Substitutions in a nanobody against a PTS transporter IIB subunit

The nanobody covers a mostly helical surface on the PTS glucose/sucrose transporter subunit IIB from Faecalibacillus faecis, where exposed leucines and isoleucines sit among acidic side chains. Every structure here, and every gain or loss, is a computed estimate rather than a measurement.

Target sequence: MLILRYDLMTPGREKIQPKEEKTKAFTYDDMSIELLDALGGKTNVLCVDHCITRLRVEVKNISIIDKQALSNMNFSHIVETSGHEIQIIIGTEVQFIAEILNEILM

Starting nanobody: QVKLEESGGGSVQTGGSLRLTCAASGRTEYIVVMGWFRQAPGKEREFVSGIRWYGGSTGYADSVKGRFTISRDNAKNTVDLQMNSLKPEDTAIYYCAAKAYRPRGGPRGFPVYWGQGTQVTVSS

Structure prediction before any mutation:
């Protein structure tokens, strides 16, 4: 993954090169961190797993989840299955997000 | 927010080695990628090396591949740049940079945070 110069450049400082098609890994990193913050941060998220298209998250306090931030990320399909669990429809890329989240939580 | 502090710069002769360290503080769990840029006198700042904070994949500018090695220690919140086989053209101010998520207190986004820079001088 040799596209890190992209992530460290502000828009307009360096043109995108064709050899940089591997930028999708950085997109999942950005999305995963933004999602973690919306879920109340590392201190609120207890565990994460996934199904085919859904992220399943256990939290300490469901009331502090920033639903507006989730909606802004186009995660408007959120199901609160209990007072401590939510499910978020992500799509088929959910496994990459779950992997990154579990690395952050380690 | 994230704050960055570089150390390890100095003067060496051609063929020598130096190790730069960048220490991150603040909301370090929000870091996406860290790396190094350098700026020689009269030149624009250029990318040197970077590393994904999670997953650990690395990238290098062509001019430093095989000579420089970037590494991270997430427990210490540091990134090191081991610079071997140094050449006079490696002389520059080396800057640590981090892309990190900014959740509140302004527009949300992933700004880049910069260190103050550390001088590396390679003499003939």
């Amino acid at each position: 993954m040799l596209i890190l110069r992209y992530d460290l450049m502000t828009p307009g400082r360096e043109k995108i090169q064709p050899k940089e098609e591997k930028t999708k890994a950085f997109t999942y990193d950005d999305m995963s961190i933004e999602l973690l913050d919306a879920l109340g941060g590392k201190t609120n998220v207890l565990c994460v797993d996934h199904c085919i298209t859904r992220l399943r998250v256990e939290v300490k306090n469901i009331s502090i989840i920033d639903k507006q931030a989730l909606s802004n990320m186009n995660f408007s399909h959120i199901v609160e299955t209990s007072g401590h669990e939510i499910q978020i429809i992500i799509g088929t890329e959910v496994q990459f997000i779950a992997e990154i989240l579990n690395e952050i939580l380690m | 927010q994230v704050k960055l502090e570089e150390s390890g710069g100095g003067s060496v002769q051609t063929g020598g080695s130096l190790r730069l360290t960048c220490a991150a503080s603040g909301r370090t769990e929000y870091i996406v990628v860290m790396g190094w840029f350098r700026q020689a006198p009269g030149k624009e700042r250029e990318f040197v090396s970077g590393i994904r904070w999670y997953g650990g994949s690395t990238g290098y500018a062509d001019s430093v591949k095989g000579r420089f090695t970037i590494s991270r220690d997430n427990a210490k919140n540091t990134v090191d740049l081991q610079m071997n086989s140094l050449k006079p053209e490696d002389t520059a101010i080396y800057y640590c940079a981090a892309k990190a998520y900014r959740p509140r207190g302004g527009p949300r986004g992933f700004p880049v945070y910069w260190g103050q820079g550390t001088q590396v001088t390679v003499s003939s």

Numbering runs sequentially along each chain, not by an antibody scheme. The site includes target L4, R5, D7, L8 and M9 near the N-terminus, an acidic helix carrying D29, D30, I33, E34 and D37, and E103 and I104 near the C-terminus. All substitutions are in the nanobody. Each candidate is compared with the parent sequence, meaning the best design so far.

The first candidate is G50P/F110S. G50 in CDR2 grazes target L4, and F110 in CDR3 rests against target D30. The result is a large predicted loss, with no reliable binding pose. Proline may distort the strand, and serine gives up a broad aromatic surface, so either could be responsible.

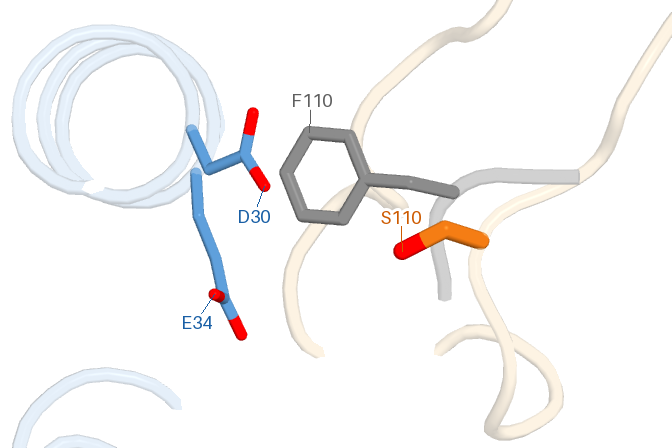
F110S laid onto the parent pose, with the old side chain in gray, the new one in orange and target D30 and E34 in blue. Throughout, dashed lines are the polar contacts of just the one model drawn; the description keeps to bonds found in a majority of the models.

G35H/G55F replaces two glycines. G35 in CDR1 lies just within reach of target L8, while the backbone of G55 in CDR2 hydrogen bonds to target E103. This pair is predicted to impair binding severely, and the nanobody cannot be placed with confidence. Two rings may be too bulky where there were no side chains.

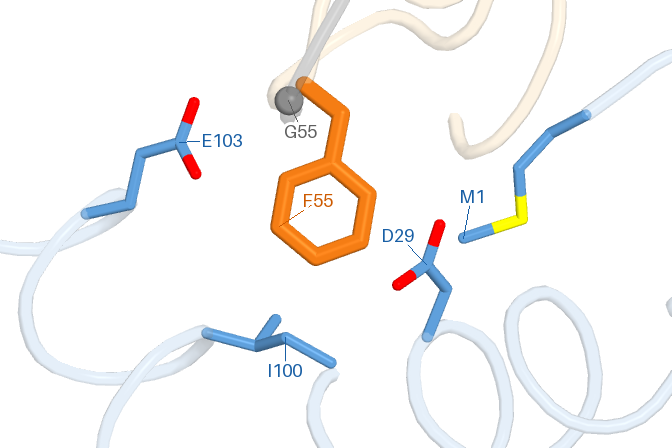
G55F overlaid on the parent pose, near target M1, D29, I100 and E103.

In G50L/Y101D, the glycine beside target L4 changes along with a CDR3 tyrosine that lies across target I33, E34 and D37. The modelled interface deteriorates sharply, leaving no dependable contacts. Aspartate would plausibly both uncover the isoleucine and repel the acids around it, though the leucine could also contribute.

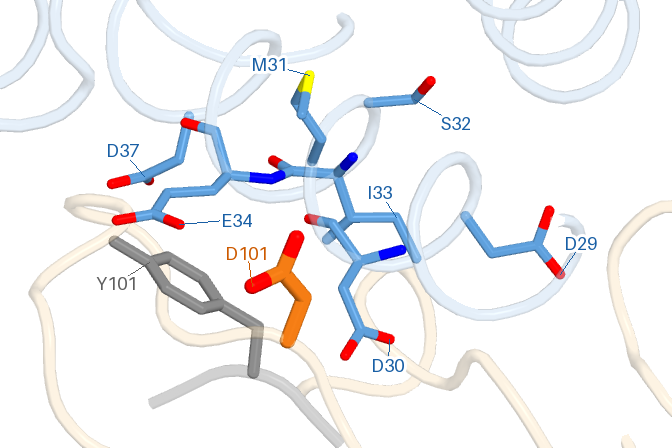
Y101D on the parent pose, beside the target stretch from D29 to D37.

G35L/G55N returns to the glycines near target L8 and E103. The candidate is predicted to bind far more weakly, and its orientation is uncertain. Leucine may crowd position 35, or the CDR2 turn may depend on glycine's flexibility to present its backbone.

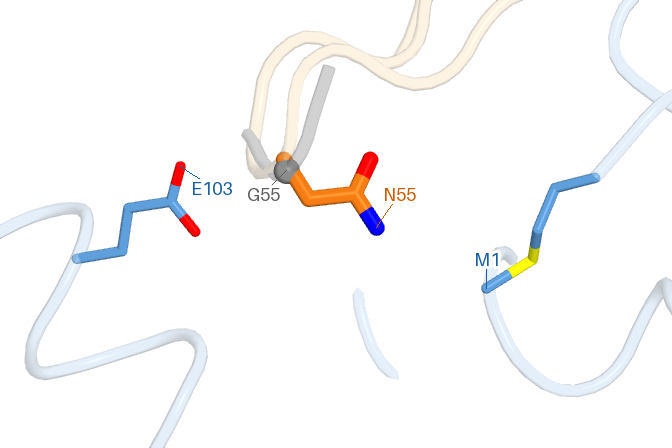
G55N superimposed on the parent pose, with target M1 and E103.

G50P/G55S puts both substitutions in CDR2, at the light contact with target L4 and the backbone bond to target E103. It is predicted to be very harmful, and no convincing complex emerges. Serine is a small addition, but its effect cannot be separated from that of proline, which restricts the backbone and removes an amide hydrogen.

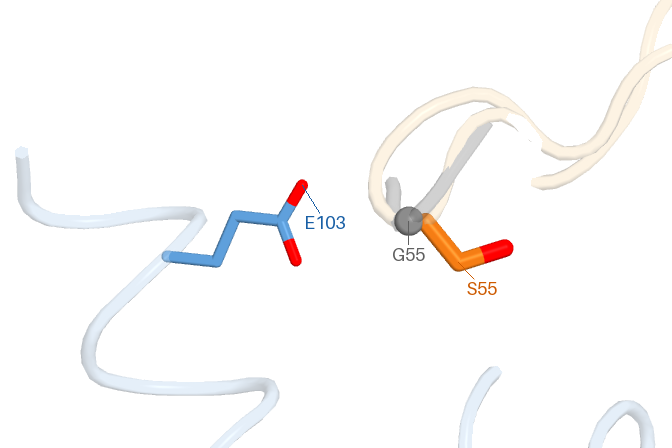
G55S placed on the parent pose, next to target E103.

Next comes Y54M/V112I. Y54 in CDR2 contacts target I33, E103 and I104, and V112 in CDR3 sits against target L8. Although both replacements are hydrophobic, the predicted loss is large and the pose unresolved. A flexible methionine may bridge two helices less well than a rigid ring, and isoleucine could overfill the valine's space.

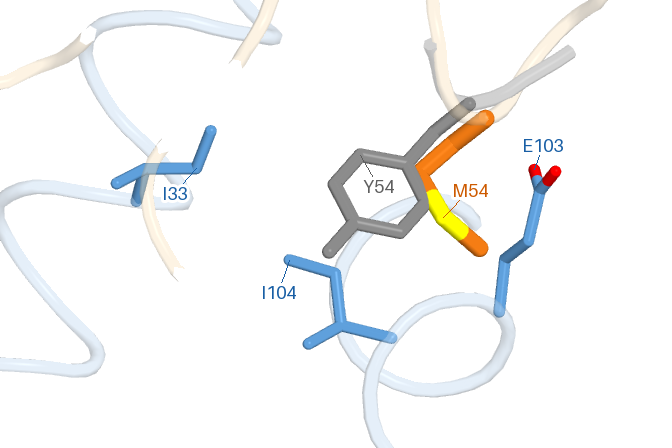
Y54M overlaid on the parent pose, among target I33, E103 and I104.

F110Y/V112D adds a hydroxyl to the ring on target D30 and puts a charge where valine meets target L8. The modelled interface deteriorates badly, with no trustworthy pose. Aspartate against leucine is the more obvious chemical mismatch, but the tyrosine is not tested alone.

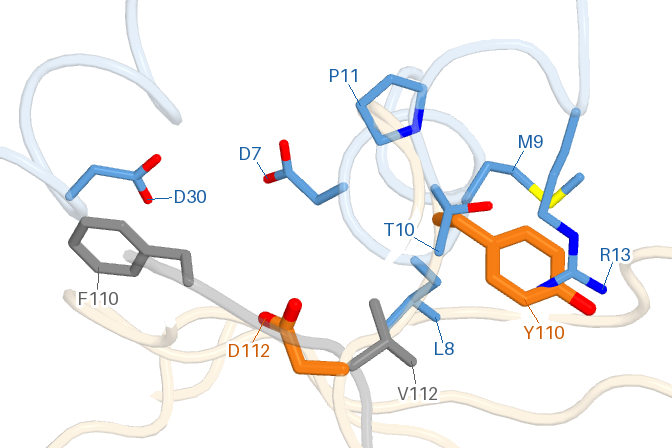
F110Y/V112D on the parent pose, with target residues including D7, L8, M9 and D30.

G35L/P103E alters the glycine near target L8 and a CDR3 proline that leans on target D37. Binding is predicted to be much weaker, and no clear arrangement is found. Glutamate would bring like charges together and might loosen the loop, while G35L has now appeared in two large losses.

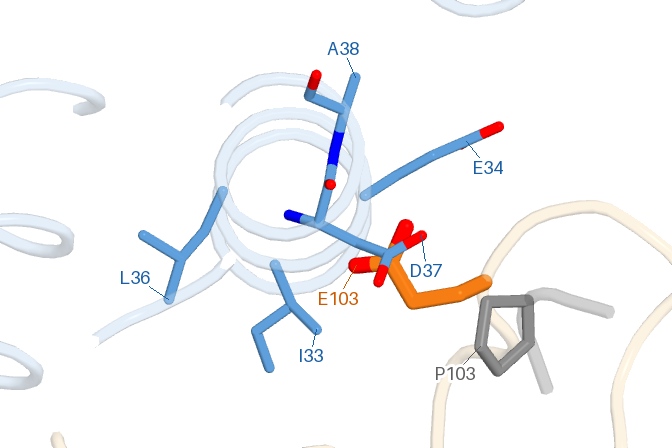
P103E laid onto the parent pose, near target I33, E34, L36, D37 and A38.

V33Y/Y54T adds one aromatic ring and removes another. V33 in CDR1 touches target L4, D7 and L8, while Y54 spans target I33, E103 and I104. A large predicted loss follows, without a credible pose. Tyrosine may be too big for the first site, and threonine too short for the second.

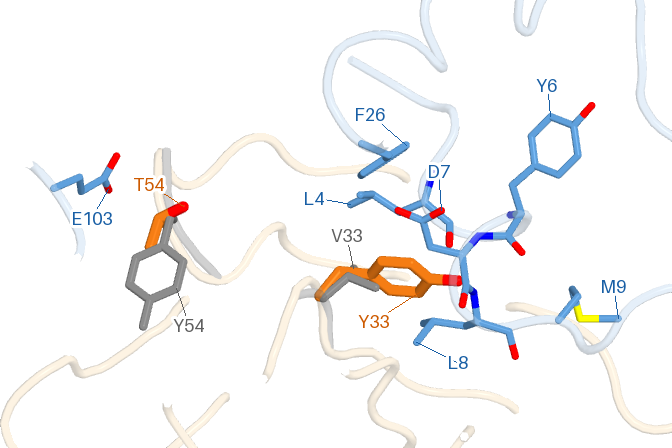
V33Y/Y54T superimposed on the parent pose, with target residues including L4, D7, L8, F26 and E103.

In S57G/K99N, the CDR2 serine only brushes target M1 and L4, whereas K99 in CDR3 forms salt bridges with target D7 and D30. The pair is predicted to impair binding greatly, and the new contacts cannot be assigned. Losing the long, positive side chain seems the likelier cause.

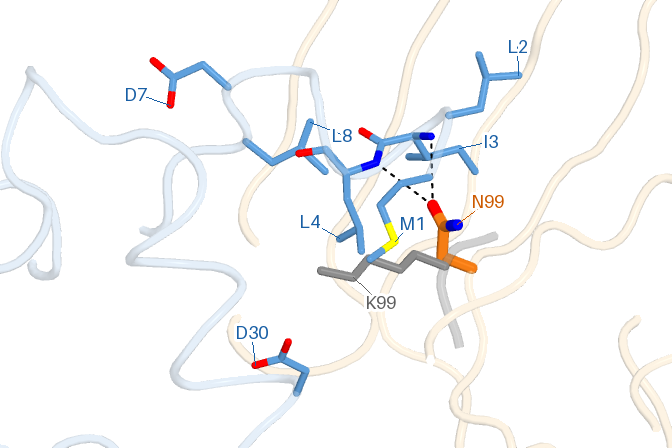
K99N with target residues including L4, D7, L8 and D30.

G35S/Y101G adds a small side chain near target L8 and removes the ring covering target I33, E34 and D37. This is predicted to be strongly harmful, with no settled pose. Glycine at 101 presumably leaves that helix uncovered, though even serine may be unwelcome at 35.

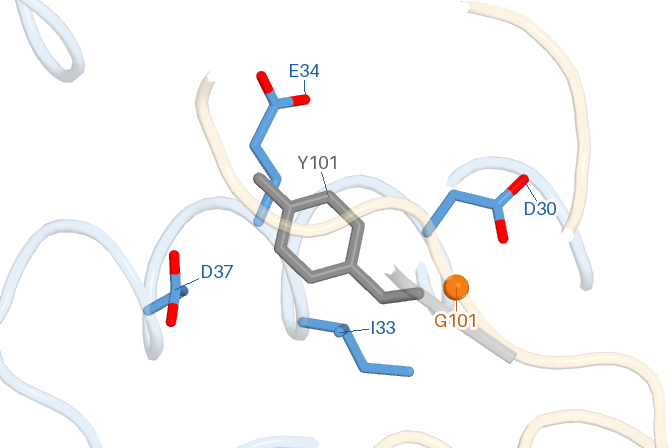
Y101G beside target D30, I33, E34 and D37.

Y30K/G50S changes the glycine near target L4 and a CDR1 tyrosine that contacts target I33 and hydrogen bonds to target D37. The candidate is predicted to bind much more weakly and cannot be positioned reliably. Lysine could in principle pair with the aspartate, but charge may not replace the ring's packing, and G50S may carry its own cost.

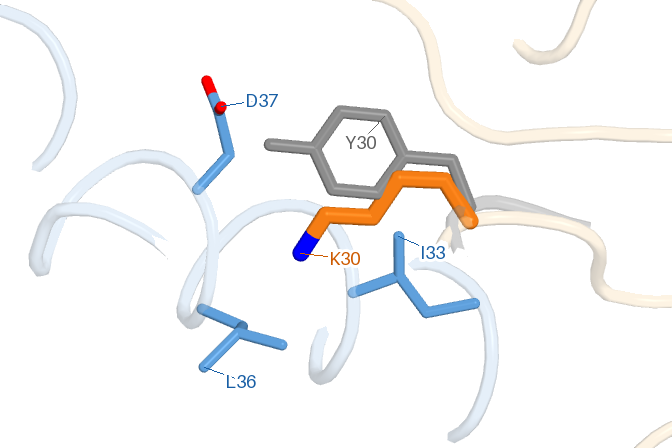
Y30K overlaid on the parent pose, near target I33, L36 and D37.

K99Y/V112D replaces the lysine bridging target D7 and D30 and the valine on target L8. The outcome is a predicted loss, though a smaller one than those before it. Neither new residue keeps a steady target contact, and the nanobody shifts. Its V32 and V33 now reach target F26, and its Y101 moves from target D37 toward D30. Nanobody V33 also leaves target D7, and nanobody Y54 leaves target I33. Removing two anchors probably lets the binder slide.

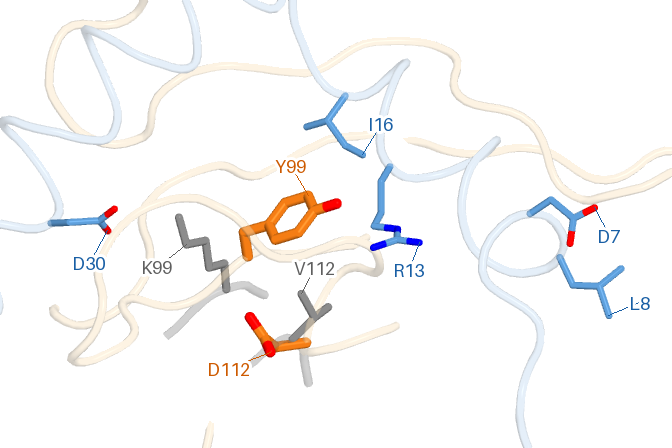
K99Y/V112D with target D7, L8, R13, I16 and D30.

Y30R/M34P lies within CDR1, changing the tyrosine on target I33 and D37 and a methionine in marginal contact with target L8. The modelled interface deteriorates greatly, and no pose is well supported. Proline may disrupt the strand, and arginine, like lysine, may be a poor stand-in for the ring.

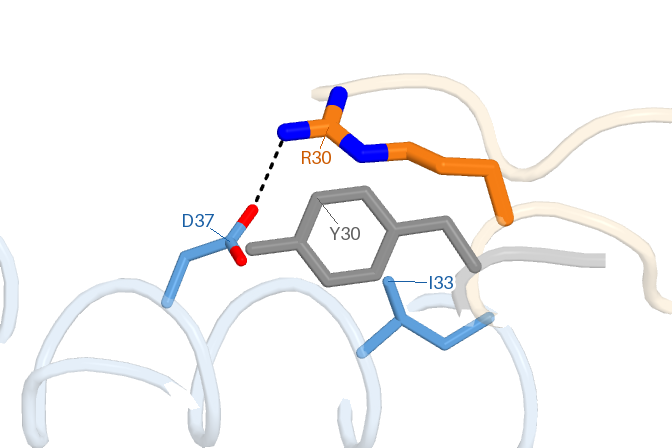
Y30R next to target I33 and D37.

Y101F/G106P removes the hydroxyl from the ring on target I33, E34 and D37 and changes a CDR3 glycine that has no lasting target contact. It is predicted to improve binding and becomes the parent sequence. F101 keeps the same partners, and P106 makes no steady contact either. Elsewhere, nanobody R104 and R108 gain salt bridges to target D37 and E34 respectively, while nanobody V33 loses target L4. Proline may stiffen the loop so that its arginines face the acids, but phenylalanine could equally contribute.

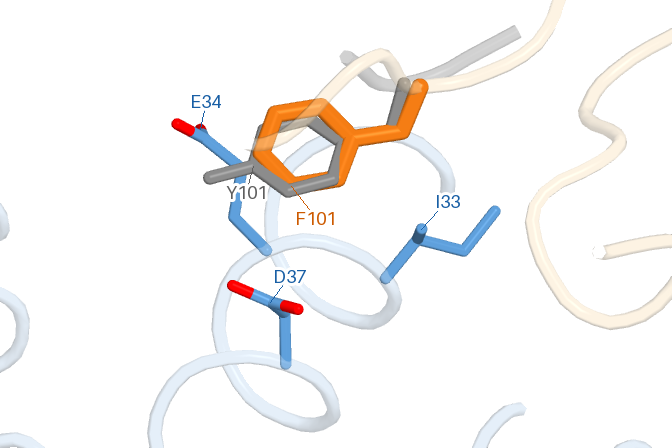
Y101F against target I33, E34 and D37.

On this parent, R52M/F101K removes a CDR2 salt bridge to target D29 and puts lysine in place of the ring on target I33, E34 and D37. The predicted loss is large, with no dependable pose. The new charge apparently cannot make up for the lost ion pair and aromatic packing together.

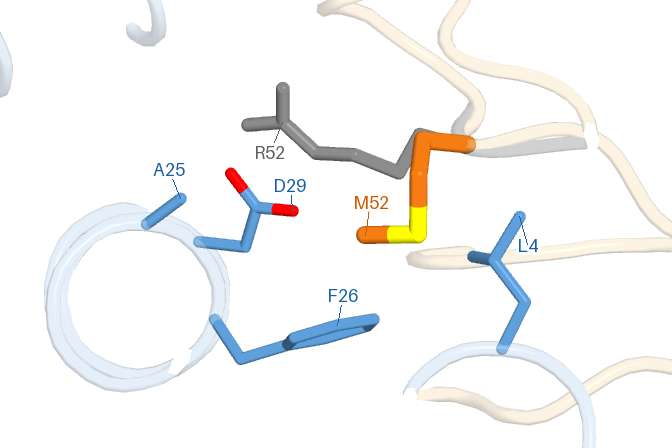
R52M laid onto the parent pose, near target L4, A25, F26 and D29.

K99R/F110W, also built on Y101F/G106P, changes the lysine paired with target D7 and D30 and the phenylalanine on target D30. The candidate is predicted to bind more tightly, and both substitutions are kept. R99 gives up the bridge to target D30 but retains the one to D7 and adds a hydrogen bond to that residue's backbone. W110 spreads over target D30, I33 and E34 and hydrogen bonds to E34, while nanobody V32 and Y54 lose contact with target I33. The larger indole and the extra hydrogen bond donors plausibly explain the gain, although neither substitution is isolated.

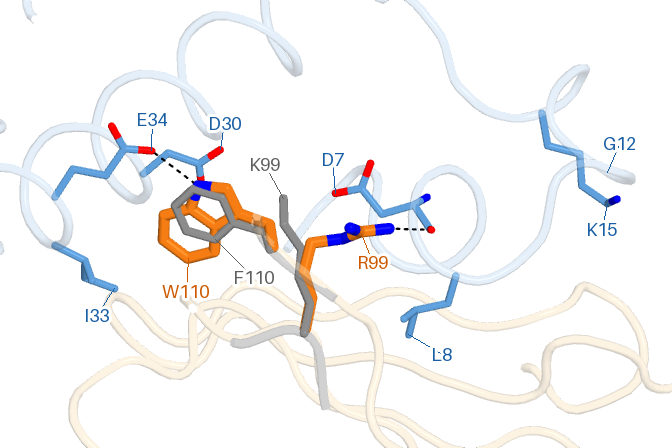
K99R/F110W with target residues including D7, L8, D30, I33 and E34.

The best design overall is K99R/Y101F/G106P/F110W, a large predicted gain over the start, with an interface modelled at moderate confidence.

Final nanobody: QVKLEESGGGSVQTGGSLRLTCAASGRTEYIVVMGWFRQAPGKEREFVSGIRWYGGSTGYADSVKGRFTISRDNAKNTVDLQMNSLKPEDTAIYYCAARAFRPRGPPRGWPVYWGQGTQVTVSS

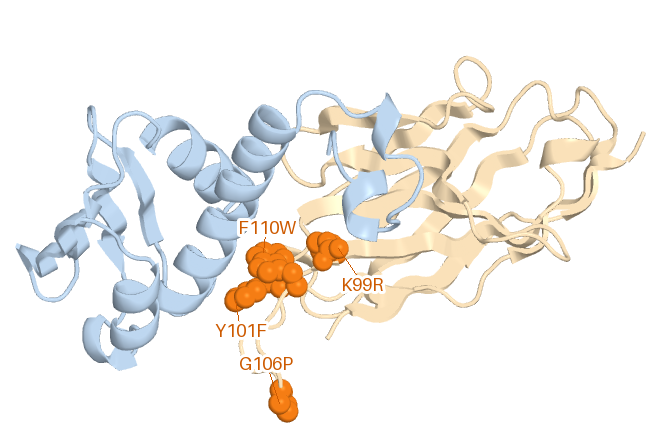
The whole final complex, with the target in pale blue, the nanobody in pale orange and the side chains that differ from the start as orange spheres.

For this target, the predictions favor aromatic rings over the acidic helix, with positive charges around them. Nanobody Y30, F101 and W110 all cover target I33 and neighboring acids, and nanobody Y54 covers target I100, E103 and I104. Arginines at nanobody positions 52, 72, 99 and 104 pair with target D29, E103, D7 and D37 respectively. The hydrophobic patch of target L4, L8 and M9 is met by nanobody V33, F37 and V112, with framework F47 against target R5. Proline at nanobody position 106 may help by shaping CDR3.

The predictions disfavor trading the interface rings for small, flexible or charged side chains, even positive ones. They also argue against removing the charge at nanobody positions 52 or 99, placing acids at 101, 103 or 112, and replacing the glycines at 35, 50 or 55. Because every candidate carries two substitutions, each of these preferences is an inference from pairs.